Substitutions in a minibinder against a Lactobacillus ArpU family regulator

The target was an ArpU family transcriptional regulator from Lactobacillus. Its binding site comprised a helix near the C-terminus and the loop that follows it.

Target sequence: MSSTTVVVNAYKFFNKYFDRILSIGGRLPMDLIPENLSNIKPSNDERFTPDIIQAETIAYCVALAINDCKNEPRKPYKTILIDVYLKELSNIDTMQEVGYEHSRYNVLKRQAMNEFAGRFNVYAIKAGVNLIIELSLA

Starting minibinder, 86 residues: MSPAERLYRRQLAEVREEYPDNPAVADAFEAYYEVIRAKGGRLTQEERIALFRVQEERLSARGLSESQINELLMFLVQLMQALAAE

Structure prediction before any mutation:
């Protein structure tokens, strides 16, 4: 029982853990937008504690995953994720930006979250992070 | 048919459609699904890292870009989770 992968629901990850991870890693949500990716690579300075380096790594995986998400008029997943979780806009403001009413927006947000989780997990596995985000499956 | 098997069949069909002139890609996907299925989707993180490294090497050798490889790895993560949920 030495090494165990933590599995967390995607909504719980953002609602319960994300702010603390950013804080430990010295990041703000806006640091993770695609324009800032080159600035948030994890430290390779061994003077930082393993907890700080892990938090930086998780944050970087979040940013990479969001950047890789589809962003088409009918699938504006990257925009939804940036607006809701990085810019911290309300769902109503985000709906207005992407141009969809509640019912369709809720479907699109769930789809964006599923795509984010899959992309995050690829990066987390490559980075050796013991965190897996659970997909929102019916 | 299980939810994981339905997902696998959809993903395999997408792989074949995307790489019609490179059947080795679909063959690699099938082979790695069999590994994941044999473990019921319950791999340790070390096993996942090793599987990803081998898959990356084989797919890169077949001419796929990093972006294409990451898409296929995402499919495998989805299958691991679907199998583990059964």
């Amino acid at each position: 029982m030495s090494s165990t992968t933590v599995v967390v629901n995607a909504y719980k990850f953002f609602n319960k853990y994300f702010d603390r991870i950013l804080s430990i890693g010295g990041r703000l949500p806006m640091d993770l937008i695609p324009e800032n990716l080159s600035n948030i690579k994890p430290s390779n300075d061994e003077r930082f504690t393993p907890d700080i380096i892990q938090a930086e790594t998780i944050a970087y995986c979040v940013a990479l995953a969001i950047n890789d998400c589809k962003n088409e008029p009918r699938k504006p997943y990257k925009t939804i994720l940036i607006d809701v979780y990085l810019k911290e806009l309300s769902n109503i403001d985000t709906m207005q930006e992407v141009g969809y009413e509640h019912s369709r927006y809720n479907v699109l947000k769930r789809q964006a979250m599923n795509e984010f989780a899959g992309r995050f997990n690829v990066y987390a596995i490559k980075a050796g992070v013991n965190l897996i985000i659970e997909l929102s499956l019916a | 048919m299980s939810p994981a098997e339905r997902l696998y069949r959809r993903q395999l069909a997408e792989v074949r459609e995307e790489y019609p002139d490179n059947p080795a890609v679909a063959d690699a996907f099938e082979a790695y699904y069999e590994v994941i299925r044999a473990k019921g989707g319950r791999l340790t993180q070390e096993e996942r890292i090793a599987l990803f490294r081998v898959q990356e090497e084989r797919l890169s050798a077949r001419g796929l870009s990093e972006s294409q490889i990451n898409e296929l790895l995402m499919f495998l993560v989805q299958l691991m989770q679907a199998l583990a949920a059964e």

All structures and binding effects described here were computed, not measured.

At the start, binder helices 3 and 4 lay against target Val122 and Ile125, formed salt bridges with target Arg119 and Lys126, and reached along the loop to target Leu135. Every substitution below was made in the binder.

Step 1. With the starting design as the baseline, p.Ile49Gln raised predicted affinity. In binder helix 3, Ile49 had rested on target Ile125. The glutamine instead lay against target Gly128 and hydrogen-bonded to the backbone of target Lys126. An amide plausibly suited the end of the target helix, where backbone groups are left available. The substitution was kept.

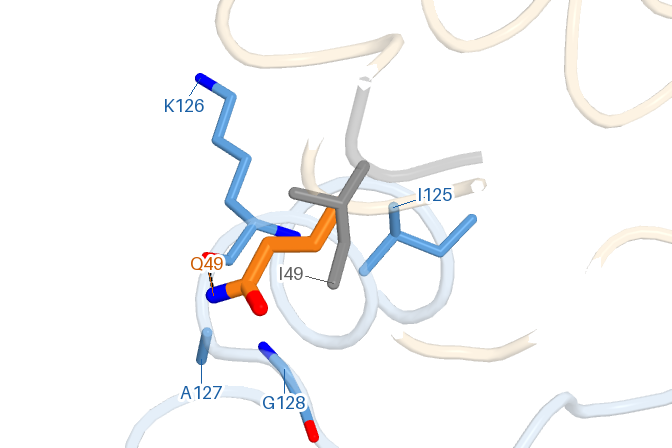
Binder p.Ile49Gln beside target Ile125, Lys126 and Gly128, with the old side chain gray, the new one orange and target residues blue. These views use one predicted model apiece and draw its polar contacts as dashes; the text follows the consensus of the predictions, so the two can differ.

Step 2. The predicted effect of p.Gln49Leu on affinity was detrimental. Leucine lost the backbone hydrogen bond and the contact with target Gly128, and only grazed target Ile125 and Lys126. With both isoleucine and leucine behind glutamine, this position appeared to favor hydrogen bonding over hydrophobic bulk. Gln49 stayed.

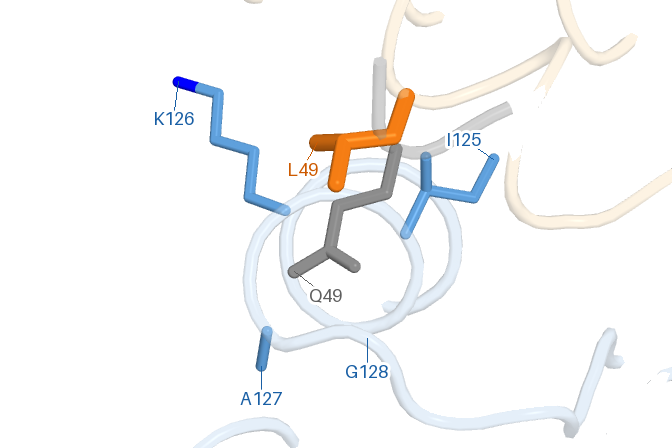
Binder p.Gln49Leu beside target Ile125, Lys126 and Gly128.

Step 3. Together, p.Gln45Leu and p.Arg48Met were predicted to enhance affinity over the best design so far. In helix 3, Leu45 gave up glutamine's hydrogen bond to the target Gly128 backbone but added packing against target Ile125. Met48 retained arginine's contact with that isoleucine while losing its hydrogen bond to target Thr5. Better nonpolar cover of Ile125 may have outweighed the lost bonds. Both substitutions were carried forward.

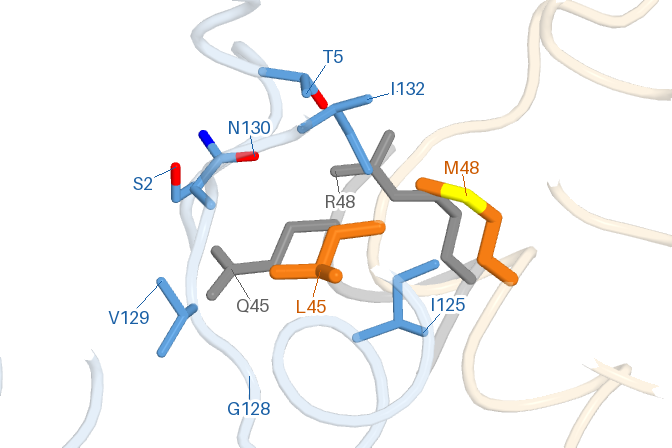
Binder p.Gln45Leu and p.Arg48Met with target Thr5, Ile125, Gly128 and Asn130.

Step 4. The likely effect of p.Tyr8Phe with p.Val77Leu was stronger binding in the model. Binder position 8, in helix 1, had no lasting target contact with either side chain. In helix 4, Val77 had touched target Asn121, whereas the longer leucine also reached target Val122 and Ile125. That offered a possible explanation, although the two substitutions were not separated. Both were kept.

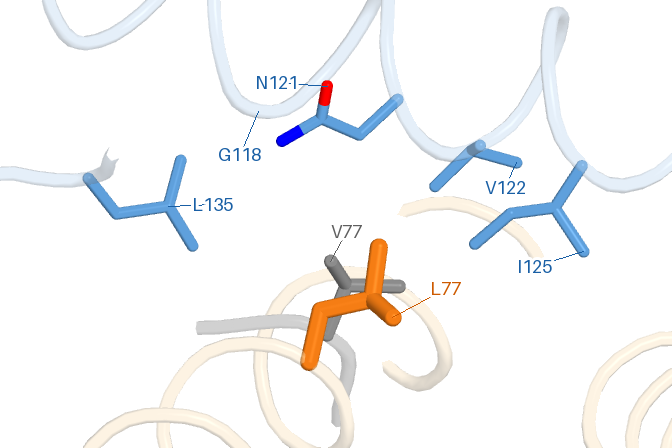
Binder p.Val77Leu with target Asn121, Val122 and Ile125.

Step 5. Against the best design so far, p.Leu73Asp lowered predicted affinity sharply. This helix 4 residue still touched target Val122 and gained a salt bridge with target Lys126, but binder Phe52 lost its contact with that valine. Stripping water from a carboxylate beside a nonpolar patch probably cost more than the salt bridge returned. Leu73 stayed.

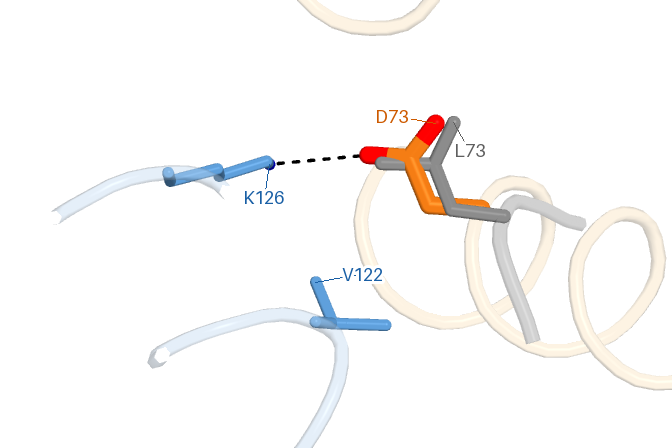
Binder p.Leu73Asp with target Val122 and Lys126.

Step 6. The computed effect of p.Leu43Phe with p.Leu77Val on affinity was unfavorable. Binder position 43, in a loop, made no consistent target contact before or after. Shortening binder residue 77 left it on target Ile125 but withdrew it from target Asn121 and Val122. The thinner packing may have contributed, though the loop substitution could also have been responsible. Neither was kept.

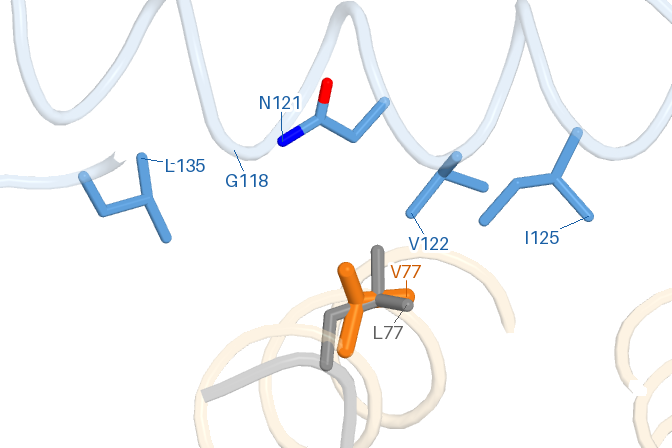
Binder p.Leu77Val with target Asn121, Val122 and Ile125.

Step 7. Combining p.Met48Phe and p.Phe52Tyr was predicted to reduce affinity greatly relative to the best design so far. Binder Phe48 lay on target Ile125, as methionine had. Further along helix 3, Tyr52 kept its contact with target Val122 but left Ile125 for target Lys126, to which it hydrogen-bonded. The extra bulk or the hydroxyl may have disturbed the fit around the isoleucine. The pair was dropped.

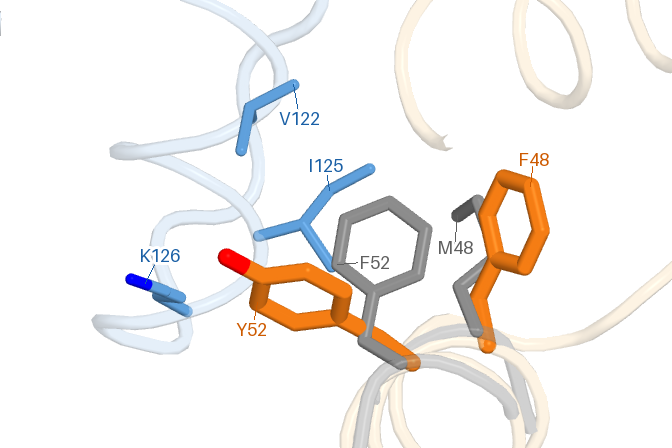
Binder p.Met48Phe and p.Phe52Tyr with target Val122, Ile125 and Lys126.

Step 8. The expected result of p.Leu45Ser with p.Leu77Val was much weaker binding. Ser45 exchanged packing on target Ile125 and Gly128 for a hydrogen bond to target Asn130, and Val77 touched only target Asn121. Binder Gln49 also lost its hold on Ile125. Uncovering that isoleucine from several sides was a plausible cause, and neither substitution was retained.

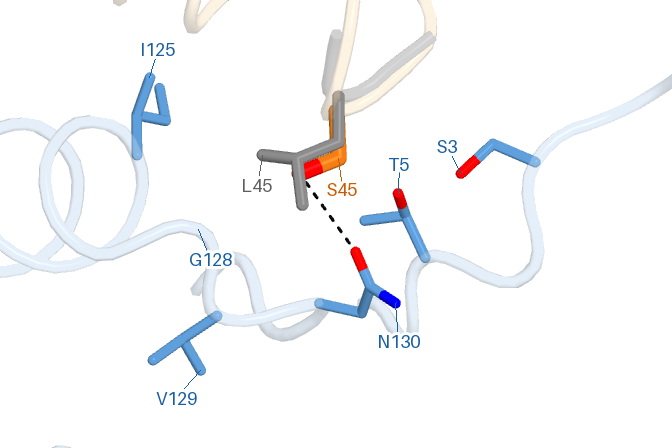
Binder p.Leu45Ser with target Ile125, Gly128 and Asn130.

Step 9. Taking the best design so far as the baseline, p.Phe52Leu with p.Gln78Ala lowered modelled affinity. Leu52 reached target Ile125 but no longer spanned to target Val122 as the ring had. In helix 4, Ala78 scarcely met target Leu135 and Leu137, where glutamine had packed. Either loss of surface could have mattered, and both substitutions were discarded.

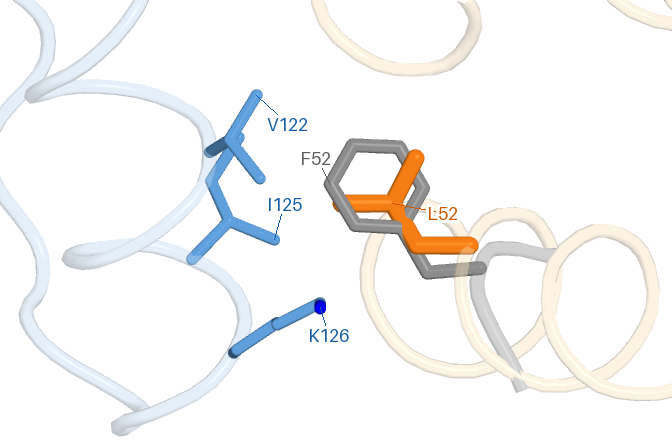
Binder p.Phe52Leu with target Val122, Ile125 and Lys126.

Step 10. For p.Phe52Leu with p.Glu56Arg, the predicted effect on affinity was strongly detrimental. Leu52 again missed target Val122. In helix 3, Arg56 put a positive charge near target Lys126, where glutamate had formed a salt bridge. The links from binder Asn70 to that lysine and from binder Glu71 to target Arg119 also disappeared. Repulsion probably helped make this loss larger than the one in step 9. Neither substitution was kept.

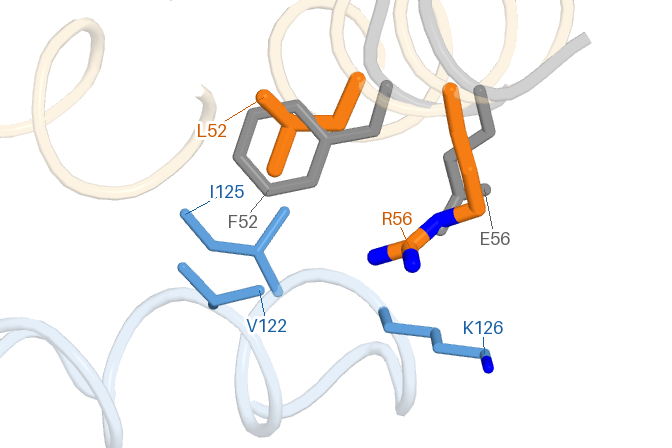
Binder p.Phe52Leu and p.Glu56Arg with target Val122, Ile125 and Lys126.

Step 11. On its own, p.Leu43Phe was predicted to reduce affinity compared with the best design so far. Neither side chain at this binder loop position engaged the target steadily, so the contacts did not explain the result. It did mean that the loss in step 6 could not be assigned simply to Val77. Leu43 stayed.

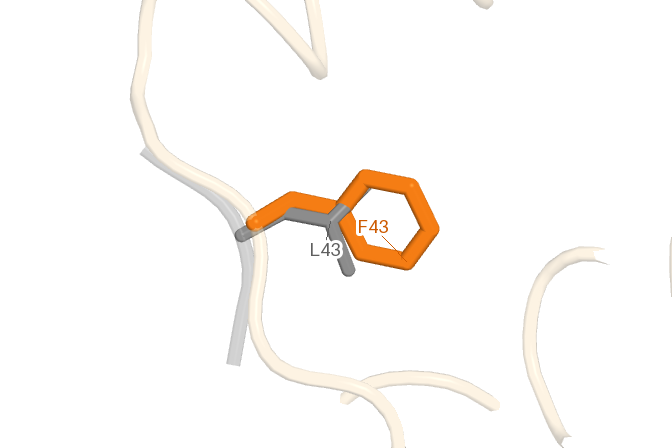
Binder p.Leu43Phe, with no target residue near enough to be drawn.

Step 12. With p.Phe52Tyr and p.Gln81Met, binding was expected to become much weaker. This time Tyr52 preserved the contacts with target Val122 and Ile125. In helix 4, Gln81 had hydrogen-bonded to the backbone of target Leu135 and packed against that residue and target Leu137, whereas methionine touched only target Glu134. Losing this loop attachment may have been costly, though tyrosine could have shared the blame. The pair was rejected.

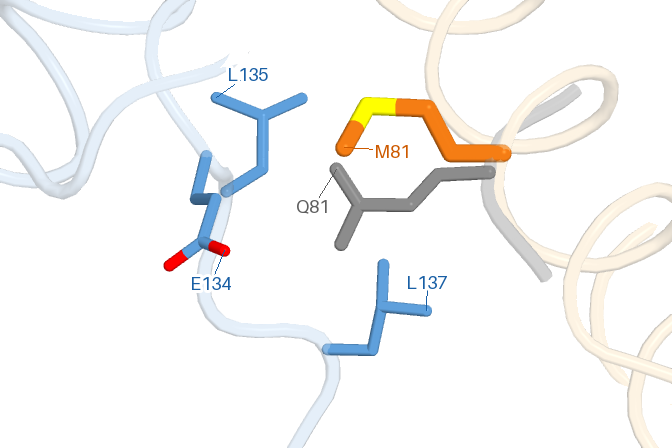
Binder p.Gln81Met with target Glu134, Leu135 and Leu137.

Step 13. Relative to the best design so far, p.Glu71Trp with p.Gln81Ile lowered computed affinity by a wide margin. In helix 4, Trp71 merely brushed target Arg119, ending the salt bridge, and Ile81 had no stable target contact. Binder Met74, Leu77 and Gln78 also lost some packing, suggesting a looser fit along the helix. Neither substitution went forward.

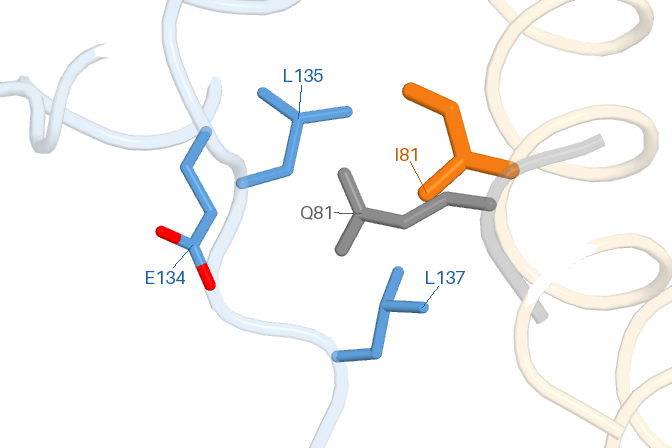
Binder p.Gln81Ile with target Glu134, Leu135 and Leu137.

Step 14. The modelled effect of p.Val15Ile with p.Met48Arg on affinity was detrimental. Binder position 15, in helix 1, had no persistent target contact in either form. Arg48 recovered its hydrogen bond to target Thr5 and still lay on target Ile125. A charge may have suited that neighborhood less than methionine did, consistent with step 3, but neither step isolated it. Val15 and Met48 stayed.

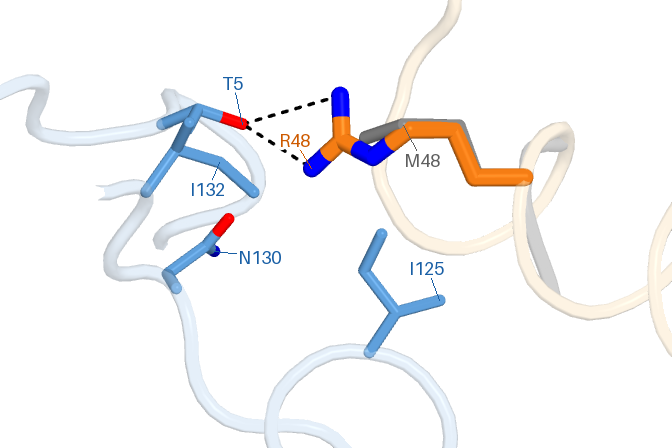
Binder p.Met48Arg with target Thr5 and Ile125.

Step 15. The pair p.Phe52His and p.Gln81Trp was predicted to leave affinity far below that of the best design so far. His52 touched target Ile125 but lost target Val122. Trp81 preserved glutamine's contacts, including the backbone hydrogen bond, and added target Val7 and Glu134, while binder Gln78 lost target Leu137. A more polar ring at 52 or crowding at 81 may have outweighed the added contacts. Both were dropped.

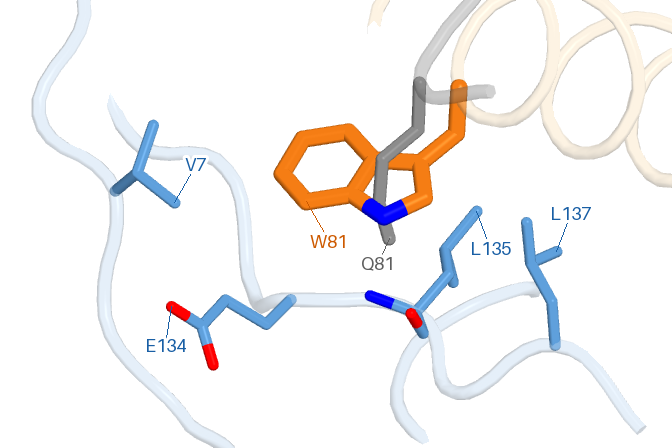
Binder p.Gln81Trp with target Val7, Glu134, Leu135 and Leu137.

Step 16. The expected consequence of p.Leu77Tyr with p.Gln78Ile was much weaker binding. Tyr77 kept target Asn121 and Ile125 and extended to target Ile132 and Leu135, but left target Val122. Ile78 held target Leu135 and lost target Leu137. The large ring or the branched isoleucine may have fitted poorly, and neither was kept.

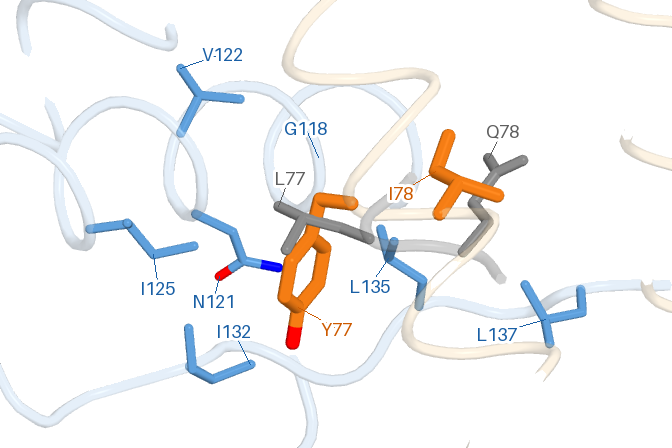
Binder p.Leu77Tyr and p.Gln78Ile with target Asn121, Val122, Ile125, Ile132, Leu135 and Leu137.

The best design overall came from step 4 and was predicted to bind far better than the start. It carried p.Tyr8Phe, p.Gln45Leu, p.Arg48Met, p.Ile49Gln and p.Val77Leu.

Final sequence: MSPAERLFRRQLAEVREEYPDNPAVADAFEAYYEVIRAKGGRLTLEEMQALFRVQEERLSARGLSESQINELLMFLLQLMQALAAE

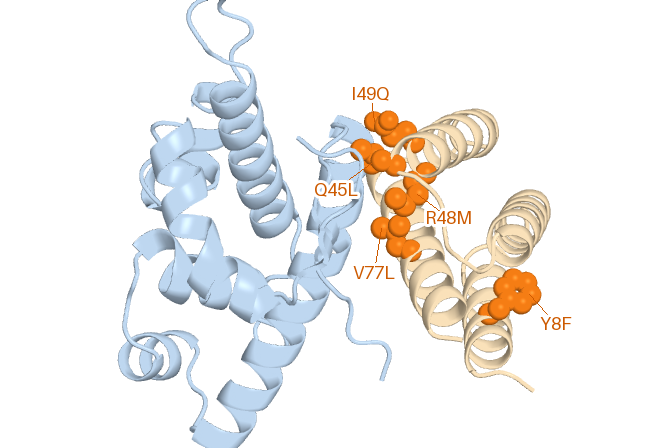
The final complex, with the target pale blue, the binder pale orange and side chains that differ from the start as orange spheres.

For this target, the predictions favored a nonpolar cover over Val122 and Ile125, supplied by binder Leu45, Met48, Phe52, Leu73 and Leu77, with Met74 alongside on target Gly118 and Arg119. Around that core they favored well-placed polar groups. Binder Gln49 and Gln81 hydrogen-bonded to the target backbone, and binder Gln78 lay on target Leu135 and Leu137. Binder Glu56 and Asn70 engaged target Lys126, while binder Glu71 paired with target Arg119.

The predictions disfavored designs that put charged or polar side chains into the core, shortened its residues, replaced the interface glutamines with nonpolar ones, or set a positive charge against target Lys126. Much of that evidence came from paired substitutions, so the clearest individual preferences in the binder were glutamine at 49, leucine over aspartate at 73, and leucine over phenylalanine at 43. An added hydrogen bond or salt bridge did not rescue predicted affinity when cover of the target's nonpolar patch was lost.